The target is a DUF3231 domain-containing protein from Tumebacillus.

Target sequence: MSDIMEAVTNVLKSLIDDEPKPPLHVLEVGNCWAYLAYLGDAVTVSQQALNMTTDEDLSGAIHEELKLIEMQKSKLQAFMIDEGIPLPPMTEQVPKCRQDEIPLGVKQTDYEIANALSLKISLSIVACAKAISEAVRVDYGIMFTQFLGQKIVYGTNLRTMMKKRGWLKIPPYYVPPGRPQN

Starting minibinder sequence: GPSLSEALAEASAIEDPEERRDAVEDAVYDYIEGDEDVYDLFERLDDLLEEGDYEEAAQVLIDAAKDPKFAGIDFILDLLIGMAVYASAYNS

Here is the predicted structure of the unmutated complex.
Amino acid sequence: MSDIMEAVTNVLKSLIDDEPKPPLHVLEVGNCWAYLAYLGDAVTVSQQALNMTTDEDLSGAIHEELKLIEMQKSKLQAFMIDEGIPLPPMTEQVPKCRQDEIPLGVKQTDYEIANALSLKISLSIVACAKAISEAVRVDYGIMFTQFLGQKIVYGTNLRTMMKKRGWLKIPPYYVPPGRPQN
Amino acid sequence: GPSLSEALAEASAIEDPEERRDAVEDAVYDYIEGDEDVYDLFERLDDLLEEGDYEEAAQVLIDAAKDPKFAGIDFILDLLIGMAVYASAYNS
Repeated sequence: MSDIMEAVTNVLKSLIDDEPKPPLHVLEVGNCWAYLAYLGDAVTVSQQALNMTTDEDLSGAIHEELKLIEMQKSKLQAFMIDEGIPLPPMTEQVPKCRQDEIPLGVKQTDYEIANALSLKISLSIVACAKAISEAVRVDYGIMFTQFLGQKIVYGTNLRTMMKKRGWLKIPPYYVPPGRPQN
Repeated sequence: GPSLSEALAEASAIEDPEERRDAVEDAVYDYIEGDEDVYDLFERLDDLLEEGDYEEAAQVLIDAAKDPKFAGIDFILDLLIGMAVYASAYNS
């Protein structure tokens, strides 16, 4: 039996052993509500971005992010309904528009869109980690751990694409004291 | 055979706690060992971790989570990635 198989098995046994489930505590409820609200707003921002993208790979990355958001939103919403947690207000869908209809002072470039998307993913990773750190109820904790893993996988793909396009902002490389600089 | 989700659902319905835990273990073990690609993935990950090649292990895991061939264990892969990232943040 591998160590990884044992780790997975132990997590799943822990989930089943948590029956009957205790009530969610107030921080767990709050994290569910806040993350679902975030997911709803993220749809709006990404739909606006699709109206403005010109790069085919970036457009594809935004479609994949929307697919991921819908998957997490569906799972989290079902969880919240089953637990009697009130749902946050949802934003309206963004209509499609032609790019030549967007004023130049409003329209974002692919560079700006990609970096905003990267920031959004980073913030969701922090939110998932916070939700996990406050978990007492096992099914809640497993759910946010899965969300974290899904965001990491997506983020890795996004960084790879951004590097290829020269869109990734890299802070200045560290040069130790005493080394000559060209 | 049944999907891992179906096998776990059946196991969770068992009333006796000890029998339920055994059924969960059997479901996971049988699924992973019954798929040659999944078994090989887990053996490779175990070997890399034993050798301390954590960067390559993380890359193998992320690549597997993107591969349609492993779609049947997306739950496990996402969970493992999340656990690894969270544990790394906690230990730094």

All structures and binding outcomes described here were predicted by computation, and none was measured.

## Variant 1: L8V

L8V was evaluated for its effect on binding, and the prediction was neutral. In the binder's first helix, valine reached target L12 just as leucine had, so shortening this hydrophobic side chain apparently cost little. The starting design remained the template.

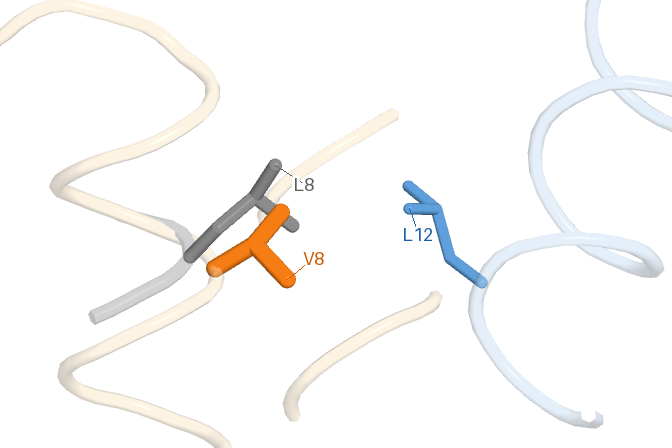
Binder edit L8V beside target L12, with the old side chain in gray, the new one in orange and the target's residues in blue. Dashes in these pictures mark polar contacts in a single prediction; the text counts only contacts that most of the models share.

## Variant 2: L45Q, A65V, F75W

In the L45Q, A65V, F75W variant, the binder's predicted hold on the target was stronger. In helix 5, W75 kept the phenylalanine's contact with target L12 and gained a backbone hydrogen bond to target Q146. Q45 still lay against target I4, while V65 lacked the alanine's steady contact with target V153. Tryptophan was a plausible source of the gain, though this variant did not isolate it. All three edits entered the template.

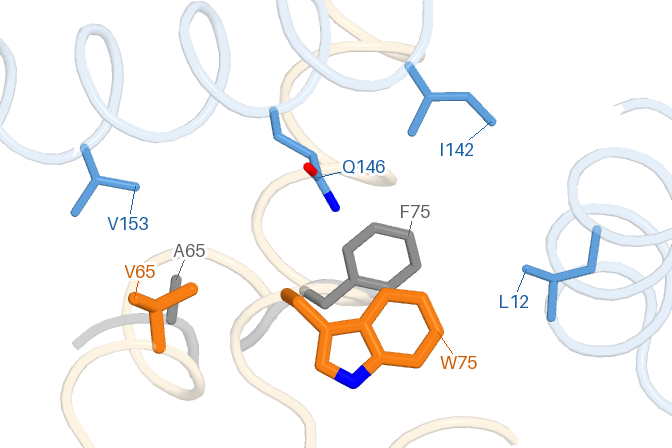
F75W and A65V with target L12, I142, Q146 and V153.

## Variant 3: E25P, D78S, L79I, I81K

With E25P, D78S, L79I and I81K applied, predicted binding was greatly reduced, and no reliable pose emerged. In the template, E25 formed a salt bridge with target K13, D78 hydrogen-bonded to target Q150, and L79 and I81 supplied hydrophobic packing. Proline within helix 2, or a lysine facing target G149 and I152, could each have been disruptive. The template was kept.

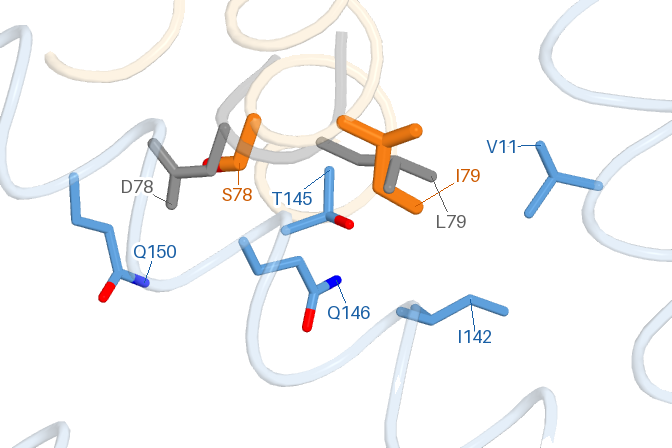
L79I and D78S laid onto the template's pose, with target V11, I142, T145, Q146 and Q150.

## Variant 4: W75F

The modelled outcome of W75F was a large destabilization of the complex. The restored phenylalanine touched target I142, but lost both the packing against target L12 and the backbone hydrogen bond to target Q146. This single reversion showed that tryptophan mattered in this template, probably because its larger ring system helped span the two target helices. W75 stayed.

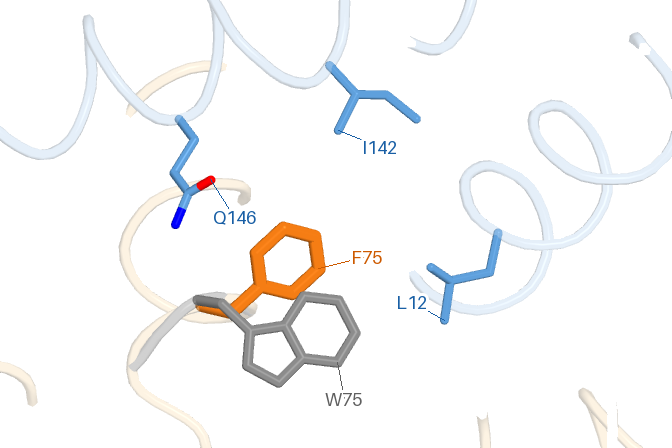
W75F with target L12, I142 and Q146.

## Variant 5: E25K, I81V, G82Q

The predicted affinity of the E25K, I81V, G82Q variant was far lower than the template's, and it could not be placed with confidence. E25K put a positive charge where glutamate had paired with target K13. In helix 5, I81V shortened a packing residue, and G82Q added bulk where glycine had just grazed target T145, L148 and G149. Repulsion and crowding were both plausible, and none of the edits was kept.

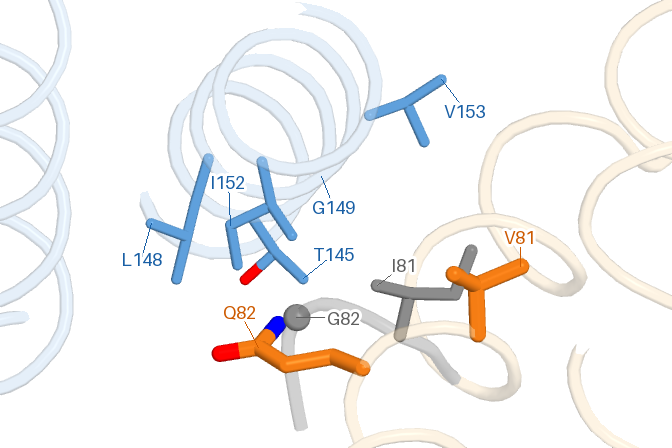
G82Q and I81V with target T145, L148, G149, I152 and V153.

## Variant 6: Q45N, D46E, K66Q, L79F

Q45N, D46E, K66Q and L79F were evaluated together, and the predicted effect on binding was unfavorable. In binder helix 3, D46 had hydrogen-bonded to target S2 and the backbone of target D3 and I4, much like a helix cap. The longer glutamate bonded instead to the backbone of target M1 and S2.

Q66 lost the hydrogen bond to target N157, and W75 lost its bond to target Q146. N45 still met target I4, and F79 added target I142. The altered hydrogen bonding may have outweighed that extra packing, and the template stood.

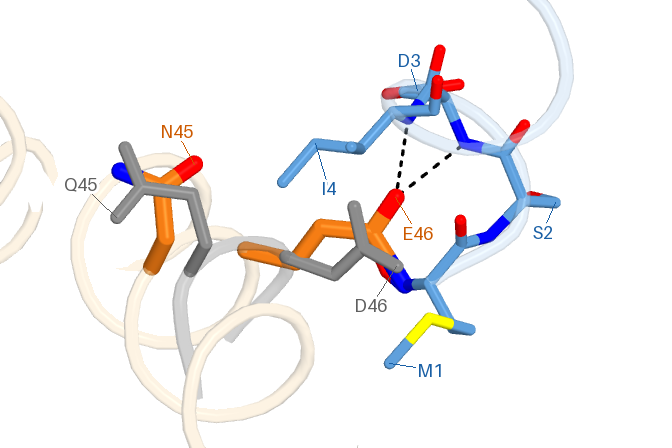
D46E and Q45N with target M1, S2, D3 and I4.

## Variant 7: L79I, I81Q, M83L

In the L79I, I81Q, M83L variant, the predicted hold was much weaker, with no dependable pose. All three sites lay in binder helix 5, where L79 and M83 had touched target V11, and I81 had rested on target G149 and I152. A polar glutamine at that hydrophobic contact was one suspect, although the other edits also changed the helix's surface. The variant was dropped.

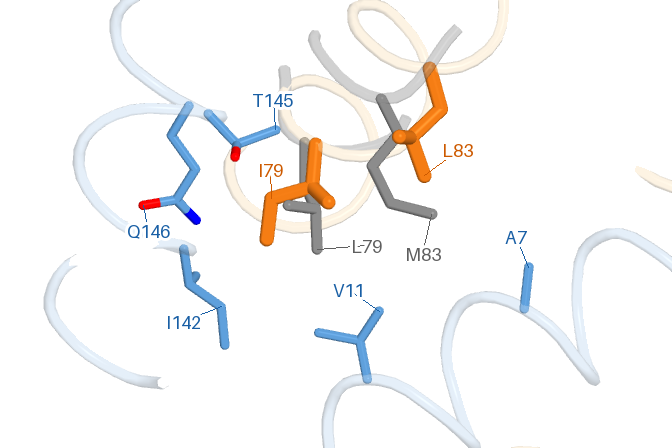
L79I and M83L laid onto the template's pose, with target A7, V11, I142, T145 and Q146.

## Variant 8: S12A

With S12A applied, predicted binding was maintained. Alanine in binder helix 1 touched target I16 as serine had, suggesting that the hydroxyl contributed little. The template kept its serine.

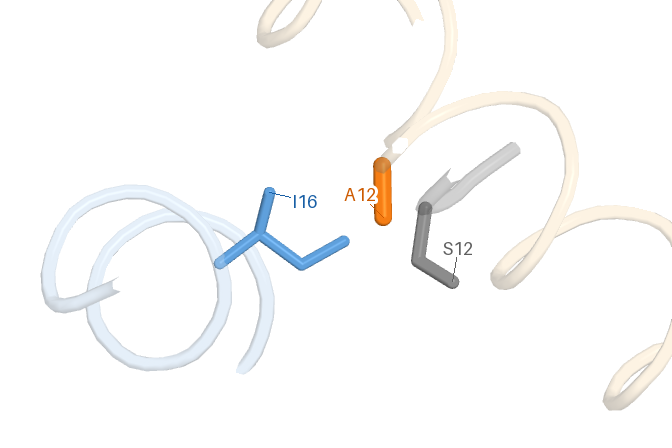
S12A beside target I16.

## Variant 9: V28D, D46W, L79A

Together, V28D, D46W and L79A severely destabilized the modelled complex, leaving no trustworthy pose. V28D put a charge near target M5 and L12, D46W removed the capping carboxylate, and L79A cut away most of a side chain that had met target V11, T145 and Q146. Any of these could have been costly, and none went forward.

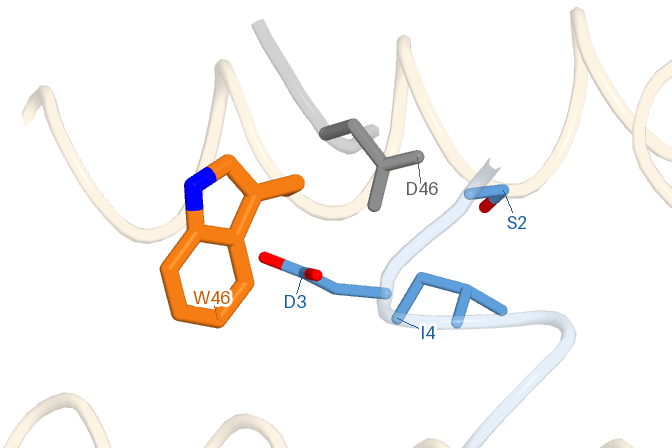
D46W laid onto the template's pose, with target S2, D3 and I4.

## Variant 10: S12K

Seemingly, the S12K variant's predicted affinity was about the same as the template's. Lysine kept the contact with target I16 and added a salt bridge to target E19. Ion pairs at the edge of an interface often yield little because water competes for both charges, which may have applied here. The template was unchanged.

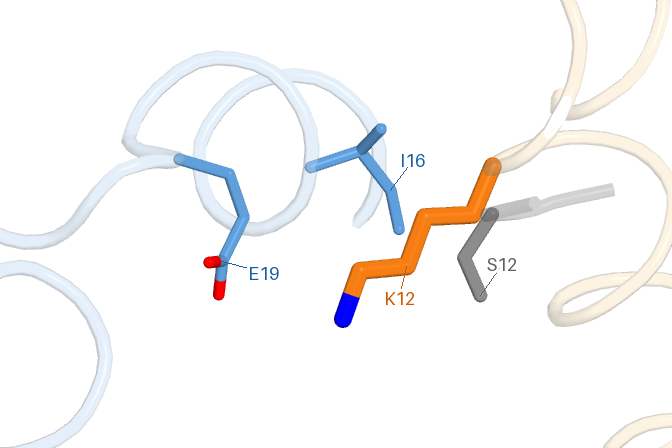
S12K with target I16 and E19.

## Variant 11: I32F, K66D, Y86F, S88Y

I32F, K66D, Y86F and S88Y were assessed as a set, and the computed call was unfavorable. D66 no longer hydrogen-bonded to target N157, and F86 retained target I132 and S133 but lost A129. F32 still met target M5, while position 88 made no steady contact either way. The losses at binder positions 66 and 86 offered a likely explanation, and the set was discarded.

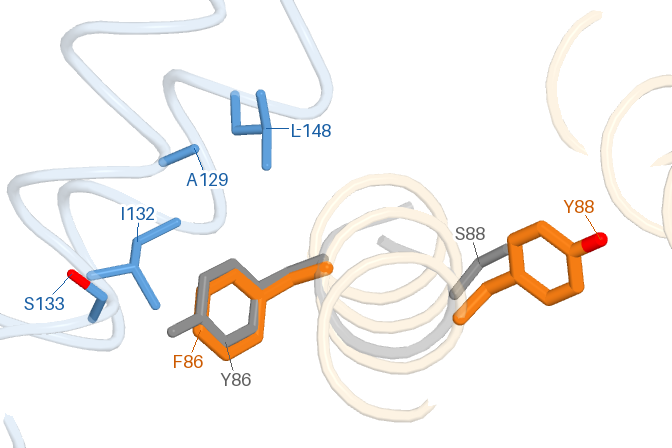
Y86F and S88Y with target A129, I132, S133 and L148.

## Variant 12: E25M, E33I, D46G

In the E25M, E33I, D46G variant, the predicted hold was far weaker and the pose was uncertain. Methionine could not form the salt bridge to target K13, and glycine had no side chain to cap the target's first helix. Binder E33 had only brushed target M5, so the other two edits seemed likelier causes. The template remained.

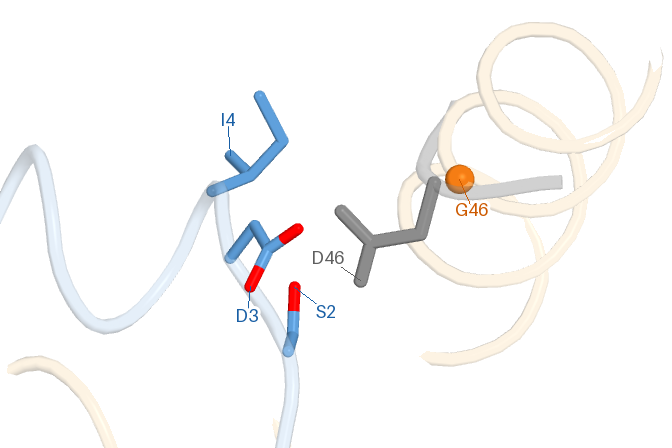
D46G laid onto the template's pose, with target S2, D3 and I4.

## Variant 13: D46F

With D46F alone applied, predicted binding fell sharply and no convincing pose remained. A phenyl ring could not replace the aspartate's hydrogen bonds to target S2 and the backbone of target D3 and I4. Those bonds presumably outweighed any repulsion between binder D46 and the acidic target D3, though the ring's bulk may also have hurt. Aspartate was retained.

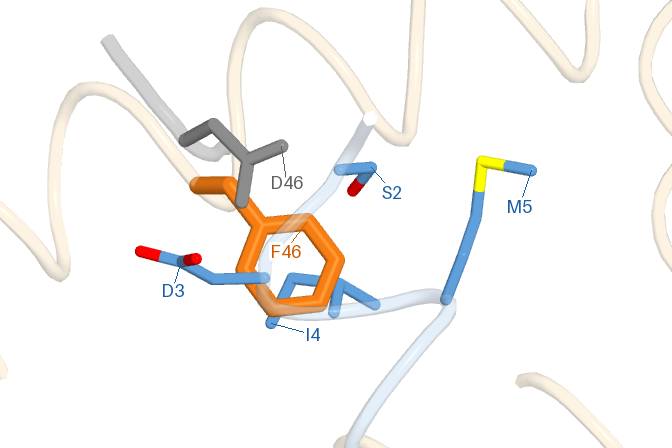
D46F laid onto the template's pose, with target S2, D3, I4 and M5.

## Variant 14: I32V

The predicted outcome of I32V was a more stable complex. In binder helix 2, valine lay against target M5 just as isoleucine had, and elsewhere binder I62 regained a contact with target T156. The smaller side chain may have let the binder settle more comfortably, but the contacts did not clearly explain the gain. V32 joined the template.

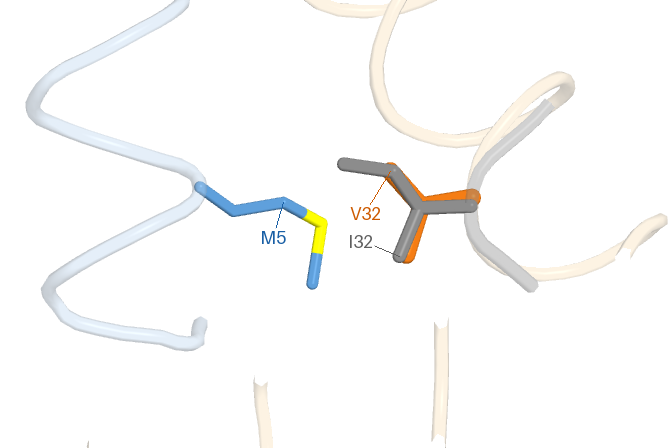
I32V beside target M5.

## Variant 15: S12V, R20W, E25W, K66R

The S12V, R20W, E25W, K66R variant had a much lower predicted affinity than the template, with no reliable placement. Bulky tryptophans replaced R20, which had leaned on target I16, and E25, the partner of target K13. K66R altered the hydrogen-bond donor to target N157, while S12V affected a marginal contact. Crowding and the missing salt bridge were plausible causes, and the edits were set aside.

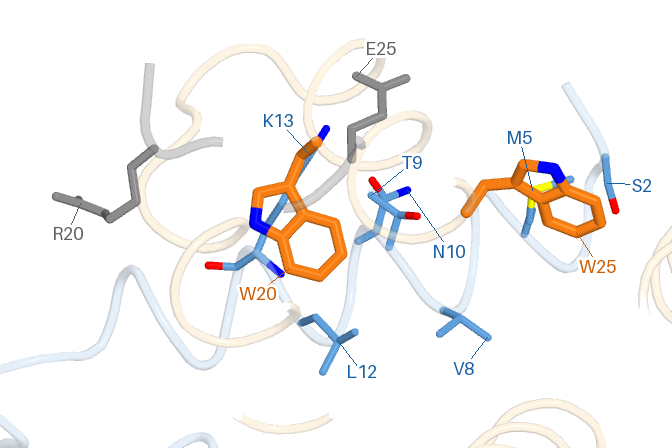
R20W and E25W laid onto the template's pose, with target residues including M5, T9, L12 and K13.

## Variant 16: R21E, D78Y, L79F

R21E, D78Y and L79F were evaluated together, and the predicted effect on binding was favorable. Y78 gave up the hydrogen bond to target Q150 but lay across Q150 and V153. F79 kept target V11 and T145 and reached I142. E21 lost the salt bridge to target D17 and left like charges close together, though it also neighbored the positive target K13.

Broader aromatic packing from helix 5 may have driven the gain, but L79F had also appeared in the unfavorable variant 6, and no edit was isolated. All three were carried forward.

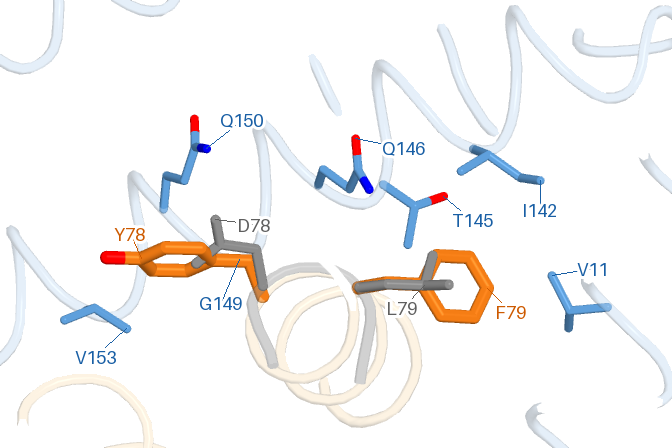
D78Y and L79F with target residues including V11, I142, T145, Q150 and V153.

## Variant 17: L8F, E33M, Q45L, S88D

In the L8F, E33M, Q45L, S88D variant, the predicted hold was stronger. F8 extended the leucine's contact with target L12 to L15 and I16, covering more of that hydrophobic helix face. The restored L45 packed against target I4, which glutamine had by then only skimmed. Positions 33 and 88 made no steady target contact before or after, so added hydrophobic burial was the simplest reading. All four edits entered the template.

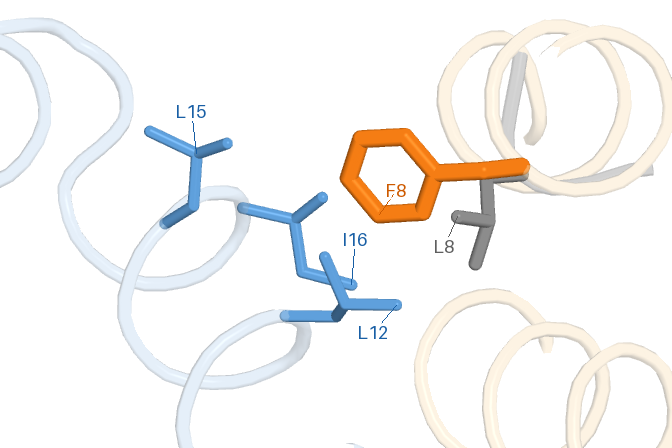
L8F with target L12, L15 and I16.

## Variant 18: V28E, D46N, Y78L, Y86T

With V28E, D46N, Y78L and Y86T applied, predicted binding was greatly reduced, and no credible pose was found. V28E placed a charge by target M5, and D46N neutralized the cap. The other edits removed the rings that had covered target Q150 and V153, and target A129, I132 and S133. Their separate costs could not be told apart, and the template stood.

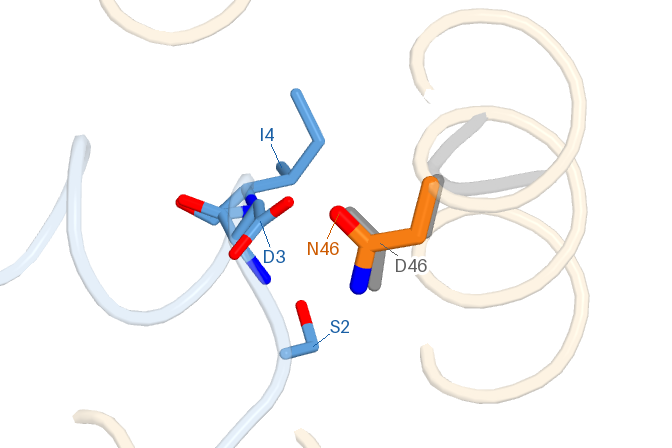
D46N laid onto the template's pose, with target S2, D3 and I4.

## The final design

Variant 17 was the best overall, with a confidently modelled interface and much better predicted binding than the start. It carried L8F, R21E, I32V, E33M, A65V, F75W, D78Y, L79F and S88D, with position 45 back at leucine.

Final sequence: GPSLSEAFAEASAIEDPEEREDAVEDAVYDYVMGDEDVYDLFERLDDLLEEGDYEEAAQVLIDAVKDPKFAGIDWILYFLIGMAVYADAYNS

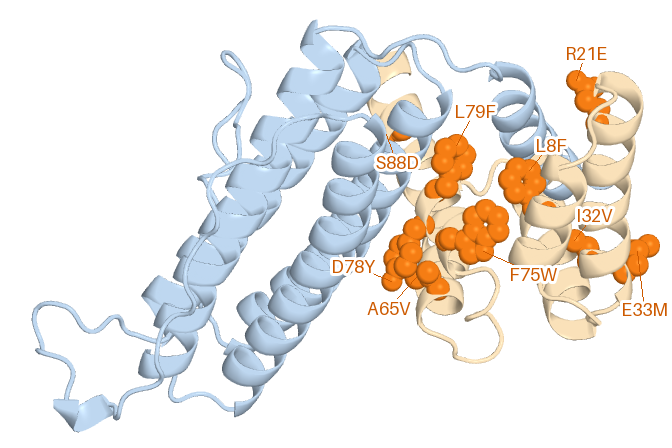
The final complex, with the target in pale blue, the binder in pale orange and side chains that differ from the start as orange spheres.

## What the predictions favor

The predictions favored hydrophobic cover along the target's first helix. Binder F42, L45 and L49 surrounded target I4, binder V28, Y29 and V32 met target M5, and binder F8 spanned target L12, L15 and I16. Binder helix 5 supplied Y78, F79, I81 and Y86 to the adjoining surface between target A129 and V153. Single edits supported tryptophan over phenylalanine at binder position 75 and valine over isoleucine at 32, so added bulk did not suit every site.

Among polar residues, the predictions most clearly favored binder D46 at the start of the target's first helix, since every variant replacing it fared worse. They also favored keeping binder E25 opposite target K13 and binder K66 by target N157, although these were only changed alongside other edits. With the same caveat, they argued against charges at binder position 28, polar residues at 81 and replacing Y86. Binder position 12 tolerated alanine or lysine, and a new salt bridge there brought no predicted gain.